User: The target is an MHC class I-like antigen recognition-like domain-containing protein from Neognathae, and the binder is a nanobody. What chemical problem does this site pose? I have these two sequences, numbered sequentially along each chain.
Target: MHHPLFLLLVLLLPGTWADPEGSPIGSFTVRLLQISTFQNTSSVDTEGLGLLEDIELGALDKRTWNIHFYQPWVRPALPRSDWDTIENMIKIYLQKFSHLINDGASERDVPYPFVVQCVAGCELYPNRTSRAFAYVGYNGQDFLSYDVDLGKWILYEDTDLARYVQATLQNYTAFSELVQVLFNDTCVDDMELLLQYGKAALARREPPVATVFARAPGPAQLLLVCRVTGFYPRPISALPSSPFIPKPR
Starting nanobody: QVQLQESGGGLVQAGGSLRLSCAASGNSISDLSAGWYRQAPGKERELVAGISSRGRTRYADSVKGRFTISRDNAKNTVYLQMNSLKPEDTAVYYCAVVDLSRPKDLDDAFYWGQGTQVTVSS

Predicted starting complex, target first:
Amino acid sequence: MHHPLFLLLVLLLPGTWADPEGSPIGSFTVRLLQISTFQNTSSVDTEGLGLLEDIELGALDKRTWNIHFYQPWVRPALPRSDWDTIENMIKIYLQKFSHLINDGASERDVPYPFVVQCVAGCELYPNRTSRAFAYVGYNGQDFLSYDVDLGKWILYEDTDLARYVQATLQNYTAFSELVQVLFNDTCVDDMELLLQYGKAALARREPPVATVFARAPGPAQLLLVCRVTGFYPRPISALPSSPFIPKPR
Amino acid sequence: QVQLQESGGGLVQAGGSLRLSCAASGNSISDLSAGWYRQAPGKERELVAGISSRGRTRYADSVKGRFTISRDNAKNTVYLQMNSLKPEDTAVYYCAVVDLSRPKDLDDAFYWGQGTQVTVSS
């Protein structure tokens, strides 16, 4: 399925991870990436990846949904009981997520298979302010976002499925309140611990993936980006003059 | 189980001040995010102020500069200092904490107090 054009499009996607036009110098971003492939109502395959800037912190085990850690300093940043709590909340979330999407697909006669992508996280600025974000994609297109300041889910795509999901999430006030706490309080607090524990790794990190590709566009860099295949492009322009450098929109 | 009890509400003239207290019992809340929410009649509940386990605070735009949230972990208590009160601040104020250690459902993570009435007369 993967061919050179698809790999080039994936390499241009770094804008969806970091919005370079919007990111201040010296800020740090934690991202939680989710790709869920819905083959039919009873077959959903989910991949999950956590990032601090360009550093891969860990991934979800596809079978257990437990966290596999990639960096030795990440696990010590929180007590084991906190990781157990995070893993339990992920499992509850993914089950409810699958039910919501399947219910919407049934109500709106959405054909299987399809892919839903989620990106959520927080960004900490040098002036100690922060912002949180959540974006949902559908088959590689922007679908919904969460406006943390308004407490509202915003349509990018005006389809029957998007309206169904938006209306359901807007009426789920307990979930909206929980999302605000998780991303405004917990995500920022956890990122401060991760920055403390990952100080050495961050000192060696390269600029955002798009800039790194411009400096060293090798096969290993292409393979790293391909592991996040299926993340939708953000609504920012990428003007290719090289297949490894996204262009300003 | 965490139990929350609010106190400090009442009637106050516009421009006045009140201090709300939220005493927790049953379990420590020192490792939990806490917040003050309010609900006026016929309106949806809204966050007024939040404080994370590490002390990071956040405020609704309508109360920034006037309200201050704080916590005293030794007393297992969260406070809301409300200054320069306005009639639109009239509501029932609820304390809440978020405990993710035991939920069976995403909406089971919140523990709420019973609320305390704040009435600001013009």

Model: The site mixes two demands. One stretch of target helix is acidic, with D185, D189 and E192 close together and E177 further along. Beside it lies a greasy patch that includes I92, F175, L178 and V181, with the basic K96 at its edge. A binder has to answer the acids with positive charge or hydrogen bonds and cover the patch with nonpolar side chains. In the starting model, CDR2 faces the acids and CDR3 covers most of the patch. These verdicts on binding come from predicted structures, not from experiments. Each substitution is made on the best design so far and kept only if it scores above it.

User: Start with CDR3. What does L106->R do?

Model: It scores far below the best design so far. The binder's L106 rests against the target's I92, K96, F175 and L178. With R106 the model no longer places the binder with any confidence, so there are no new contacts to read. A likely reason is that a charged side chain suits this mostly nonpolar pocket poorly, and K96 adds like charge.

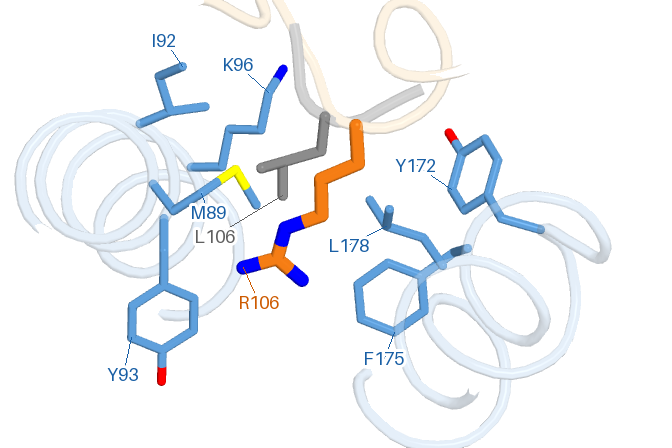
L106->R in close-up, with the old side chain gray, the new one orange and target residues including I92, K96, F175 and L178 blue. Dashes in these pictures mark polar contacts in a single prediction; only those that persist from model to model count as bonds in the text.

User: And in CDR2, R58->N?

Model: This trial also lands far below. R58 lies against the target's N184 and D185 and forms a salt bridge with D185. N58 is shorter and neutral, so it cannot keep that salt bridge, which probably matters here. The prediction offers no reliable pose for the variant.

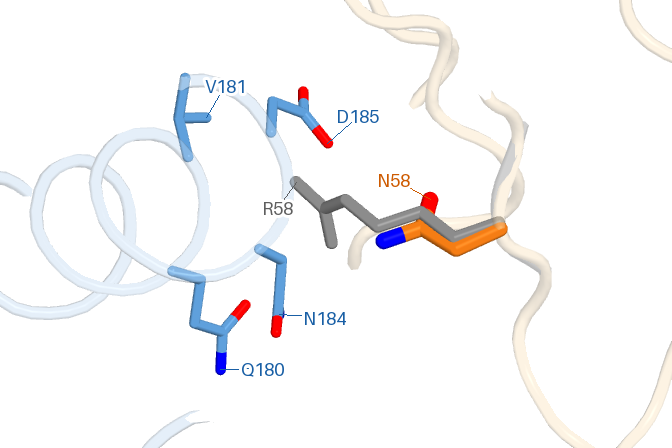
R58->N laid onto the earlier design's pose, near target residues Q180, V181, N184 and D185.

User: Another CDR2 arginine, then: R56->N?

Model: Far below again, and again without a dependable pose. In the starting model R56 touches the target's V188, using the length of its side chain. Asparagine is shorter and uncharged, so lost reach or lost charge could be to blame. One contact is thin evidence for so large a drop.

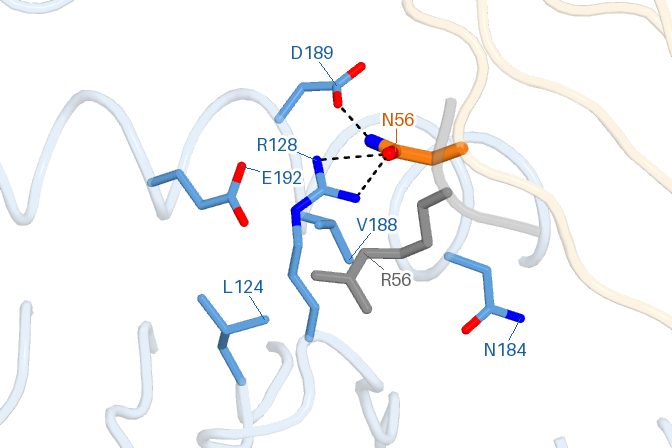
R56->N in close-up, near target residues L124, R128, N184, V188, D189 and E192.

User: The neighborhood is acidic, so what about adding a positive charge with S52->K?

Model: It scores far below the best design so far, despite the attractive charge. S52 is a small CDR2 residue that sits against the target's D185 and hydrogen-bonds to D189. The model loses confidence in the placement once lysine is there. Perhaps the longer side chain is too bulky for a spot that serine fills closely.

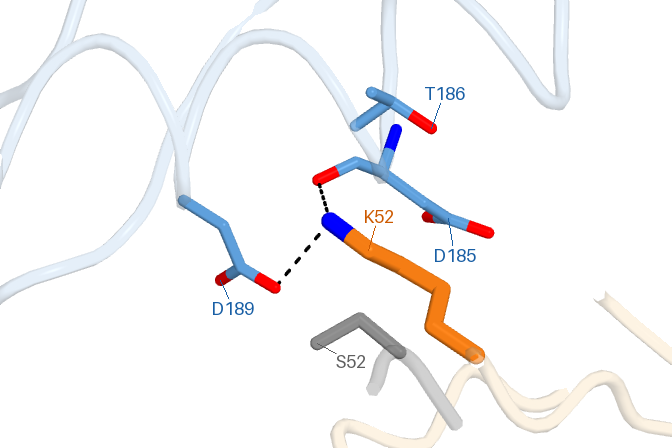
S52->K in close-up, near target residues D185, T186 and D189.

User: Back in CDR3, how does F110->Q fare?

Model: It falls far below, though this time there is a pose to inspect. F110 covers the target's E177, L178 and V181, while Q110 keeps only L178. Elsewhere, the binder's V98 gains L178, but R54 loses L193 and L106 loses K96. The polar glutamine is probably a weaker partner for this nonpolar surface than the aromatic ring.

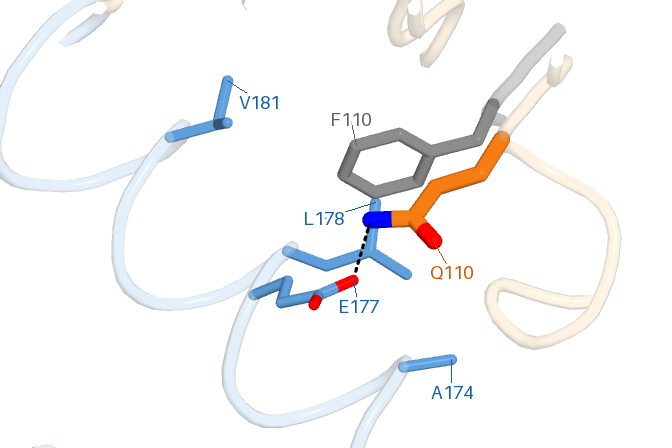
F110->Q in close-up, near target residues A174, E177, L178 and V181.

User: Does R58->Y do any better than asparagine did there?

Model: No, it too scores far below, with no trustworthy pose. Tyrosine is large and can hydrogen-bond, but it lacks the positive charge that R58 offers D185. Since asparagine and tyrosine differ greatly in size and both fail, the missing charge is the simplest shared explanation.

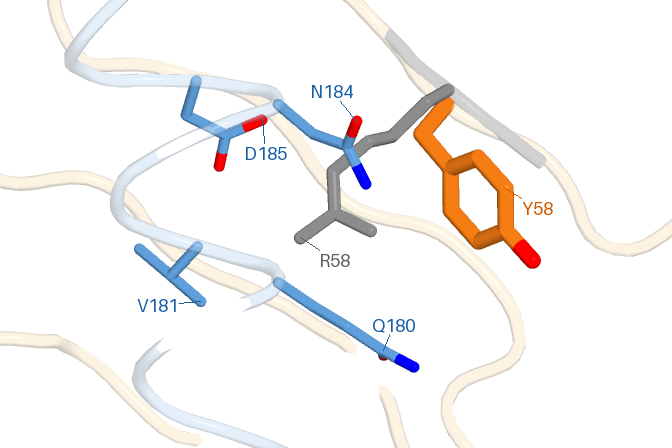
R58->Y laid onto the earlier design's pose, near target residues Q180, V181, N184 and D185.

User: And R56->P?

Model: That is far below as well, and the binder's placement is uncertain. Proline, like asparagine, gives up both the length and the charge of R56, the residue that reaches V188. The two trials agree that arginine is preferred to either, but they cannot separate reach from charge.

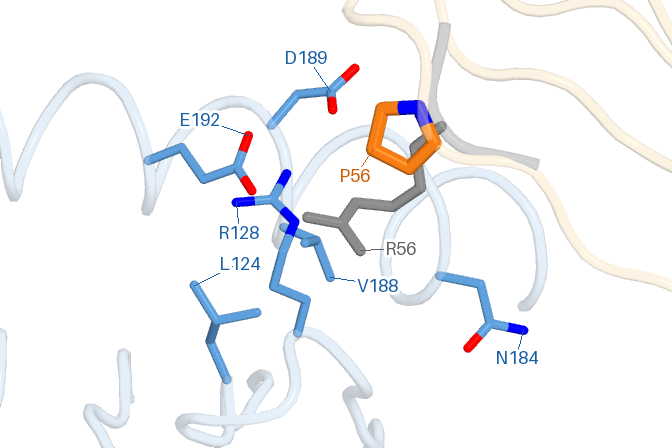
R56->P laid onto the earlier design's pose, near target residues L124, R128, N184, V188, D189 and E192.

User: What if position 52 turns acidic, with S52->D?

Model: The score drops far below the best design so far, and no pose can be relied on. S52 meets D185 and D189 on the target, so an aspartate would bring a negative charge up to two others. Repulsion is a reasonable inference.

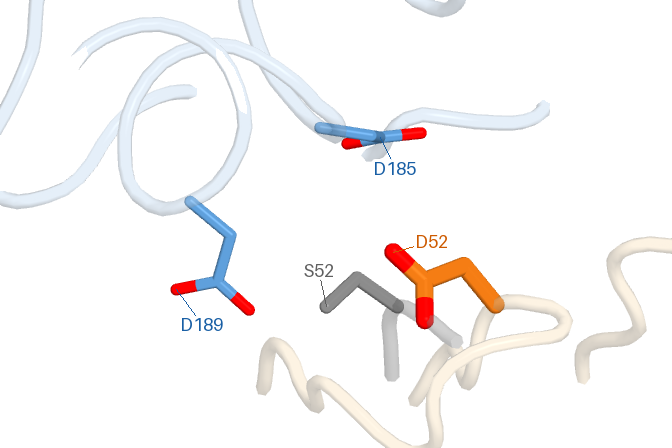
S52->D in close-up, near target residues D185 and D189.

User: Then a neutral, aromatic choice: S52->F?

Model: Far below once more, with the pose again in doubt. Phenylalanine cannot replace the hydrogen bond from S52 to D189, and it is much bulkier than serine. Either could hurt beside two acids.

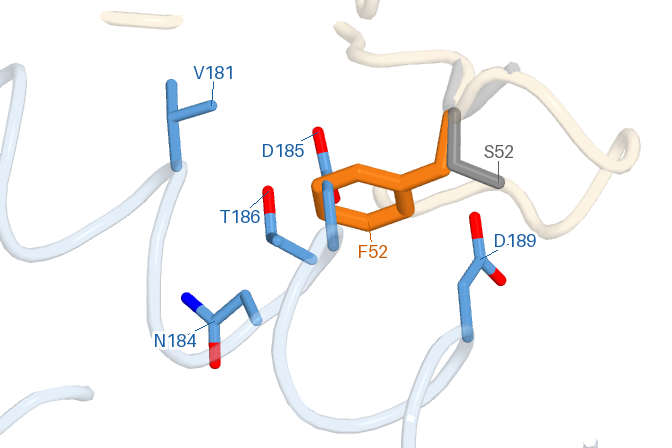
S52->F laid onto the earlier design's pose, near target residues V181, N184, D185, T186 and D189.

User: One residue along, what does S53->G do?

Model: It scores above the best design so far, so G53 is carried forward. S53 comes only marginally close to the target's D189. In the new model, the backbone of G53 hydrogen-bonds to that same aspartate. Glycine has no side chain, which may let the loop's backbone come closer.

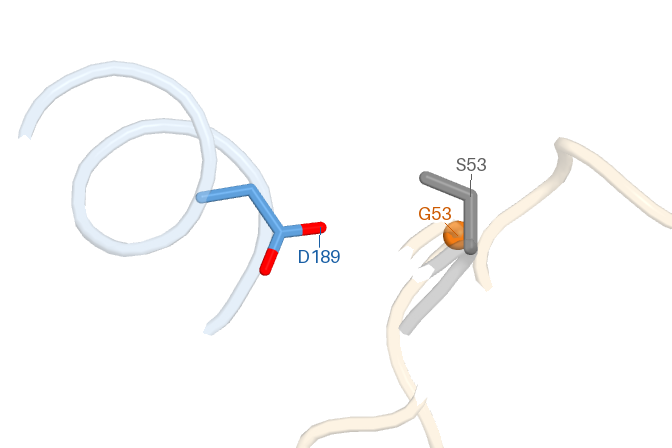
S53->G in close-up, near target residue D189.

User: With G53 in place, what about S52->T, a modest change?

Model: Modest as it looks, it scores far below. T52 still touches D185, keeps the hydrogen bond to D189 and adds packing on D189. What disappears is the neighboring backbone hydrogen bond from G53 to D189. The extra bulk may disturb the loop, but the contacts alone don't account for so large a fall.

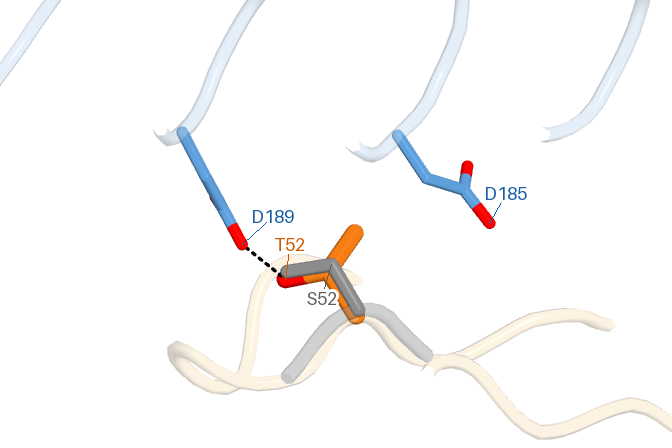
S52->T in close-up, near target residues D185 and D189.

User: Return to position 106, now with L106->F?

Model: This one scores above the best design so far, and F106 joins G53 in the design. Before the change, L106 touches the target's I92, F175 and L178. F106 keeps all three and adds M89, Y93, K96 and Y172. The larger aromatic side chain probably fills the pocket more completely, while staying nonpolar, unlike arginine.

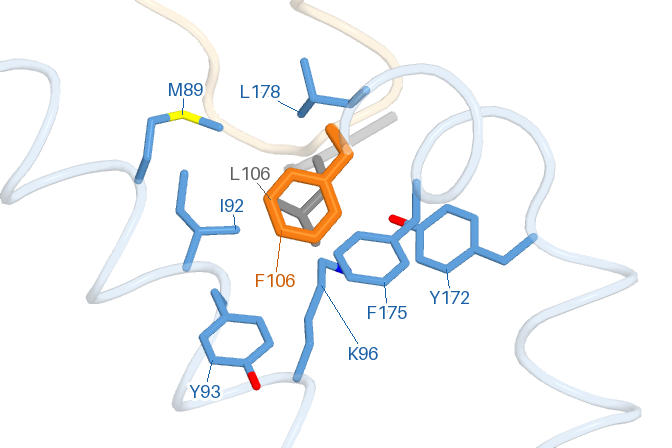
L106->F in close-up, near target residues M89, I92, Y93, K96, Y172, F175 and L178.

User: Would more grease help in CDR1, with S33->L?

Model: It scores below the best design so far, though the drop is smaller than most of the earlier ones. S33 hydrogen-bonds to the target's D185 and sits against it. L33 keeps the touch and gains V181, but cannot make the hydrogen bond. Nearby, S52 loses its contact with D185, and the backbones of G53 and R54 lose their hydrogen bonds to D189. One new nonpolar contact seems a poor trade for those polar ones.

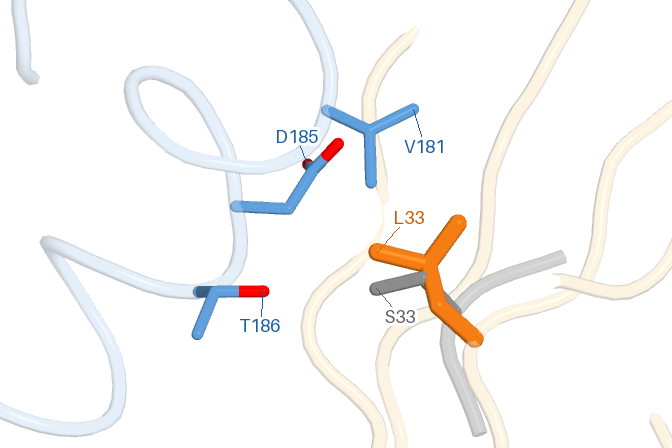
S33->L in close-up, near target residues V181, D185 and T186.

User: And D105->T in CDR3?

Model: It scores level with the best design so far, so D105 stays. That is puzzling, because D105 has a salt bridge with K96 and a hydrogen bond to Y172, whereas T105 only just approaches I92. The contacts don't explain why losing both costs so little.

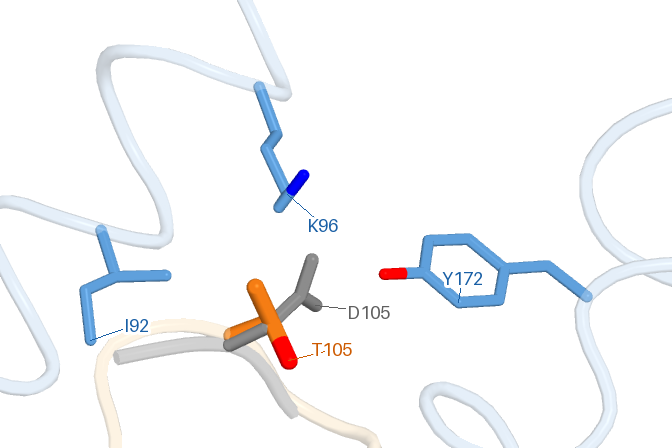
D105->T in close-up, near target residues I92, K96 and Y172.

User: Where does that leave the design?

Model: The best overall carries two substitutions, S53->G and L106->F, and scores far above the starting nanobody. Its interface is modelled with confidence.
Final nanobody: QVQLQESGGGLVQAGGSLRLSCAASGNSISDLSAGWYRQAPGKERELVAGISGRGRTRYADSVKGRFTISRDNAKNTVYLQMNSLKPEDTAVYYCAVVDLSRPKDFDDAFYWGQGTQVTVSS

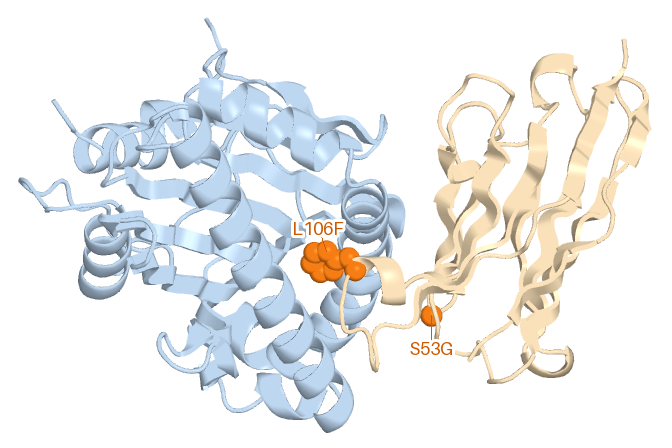
The whole final complex, with the target pale blue, the binder pale orange and the side chains that differ from the start as orange spheres.

User: So what does this target want from a binder?

Model: The predictions favor a division of labor. Facing the acidic helix, CDR2 should keep arginine at 58, where neither neutral replacement works, for the salt bridge with D185. Arginine also looks best at 56; in the final model it pairs with E192 and hydrogen-bonds to the backbone of R128. Position 52 should stay serine: lysine, aspartate, phenylalanine and even threonine all score far below. Glycine suits 53, where the backbone meets D189, and a small polar residue at 33 is preferred to leucine.

Against the greasy patch, CDR3 should present large nonpolar side chains. Phenylalanine at 106 is favored over leucine, and arginine there is to be avoided. Phenylalanine at 110 is favored over glutamine. Position 105 looks tolerant, at least of threonine, despite its contacts with K96 and Y172.

The things to avoid, then, are charge in the greasy pocket, loss of the CDR2 arginines, and any of the tested replacements for S52.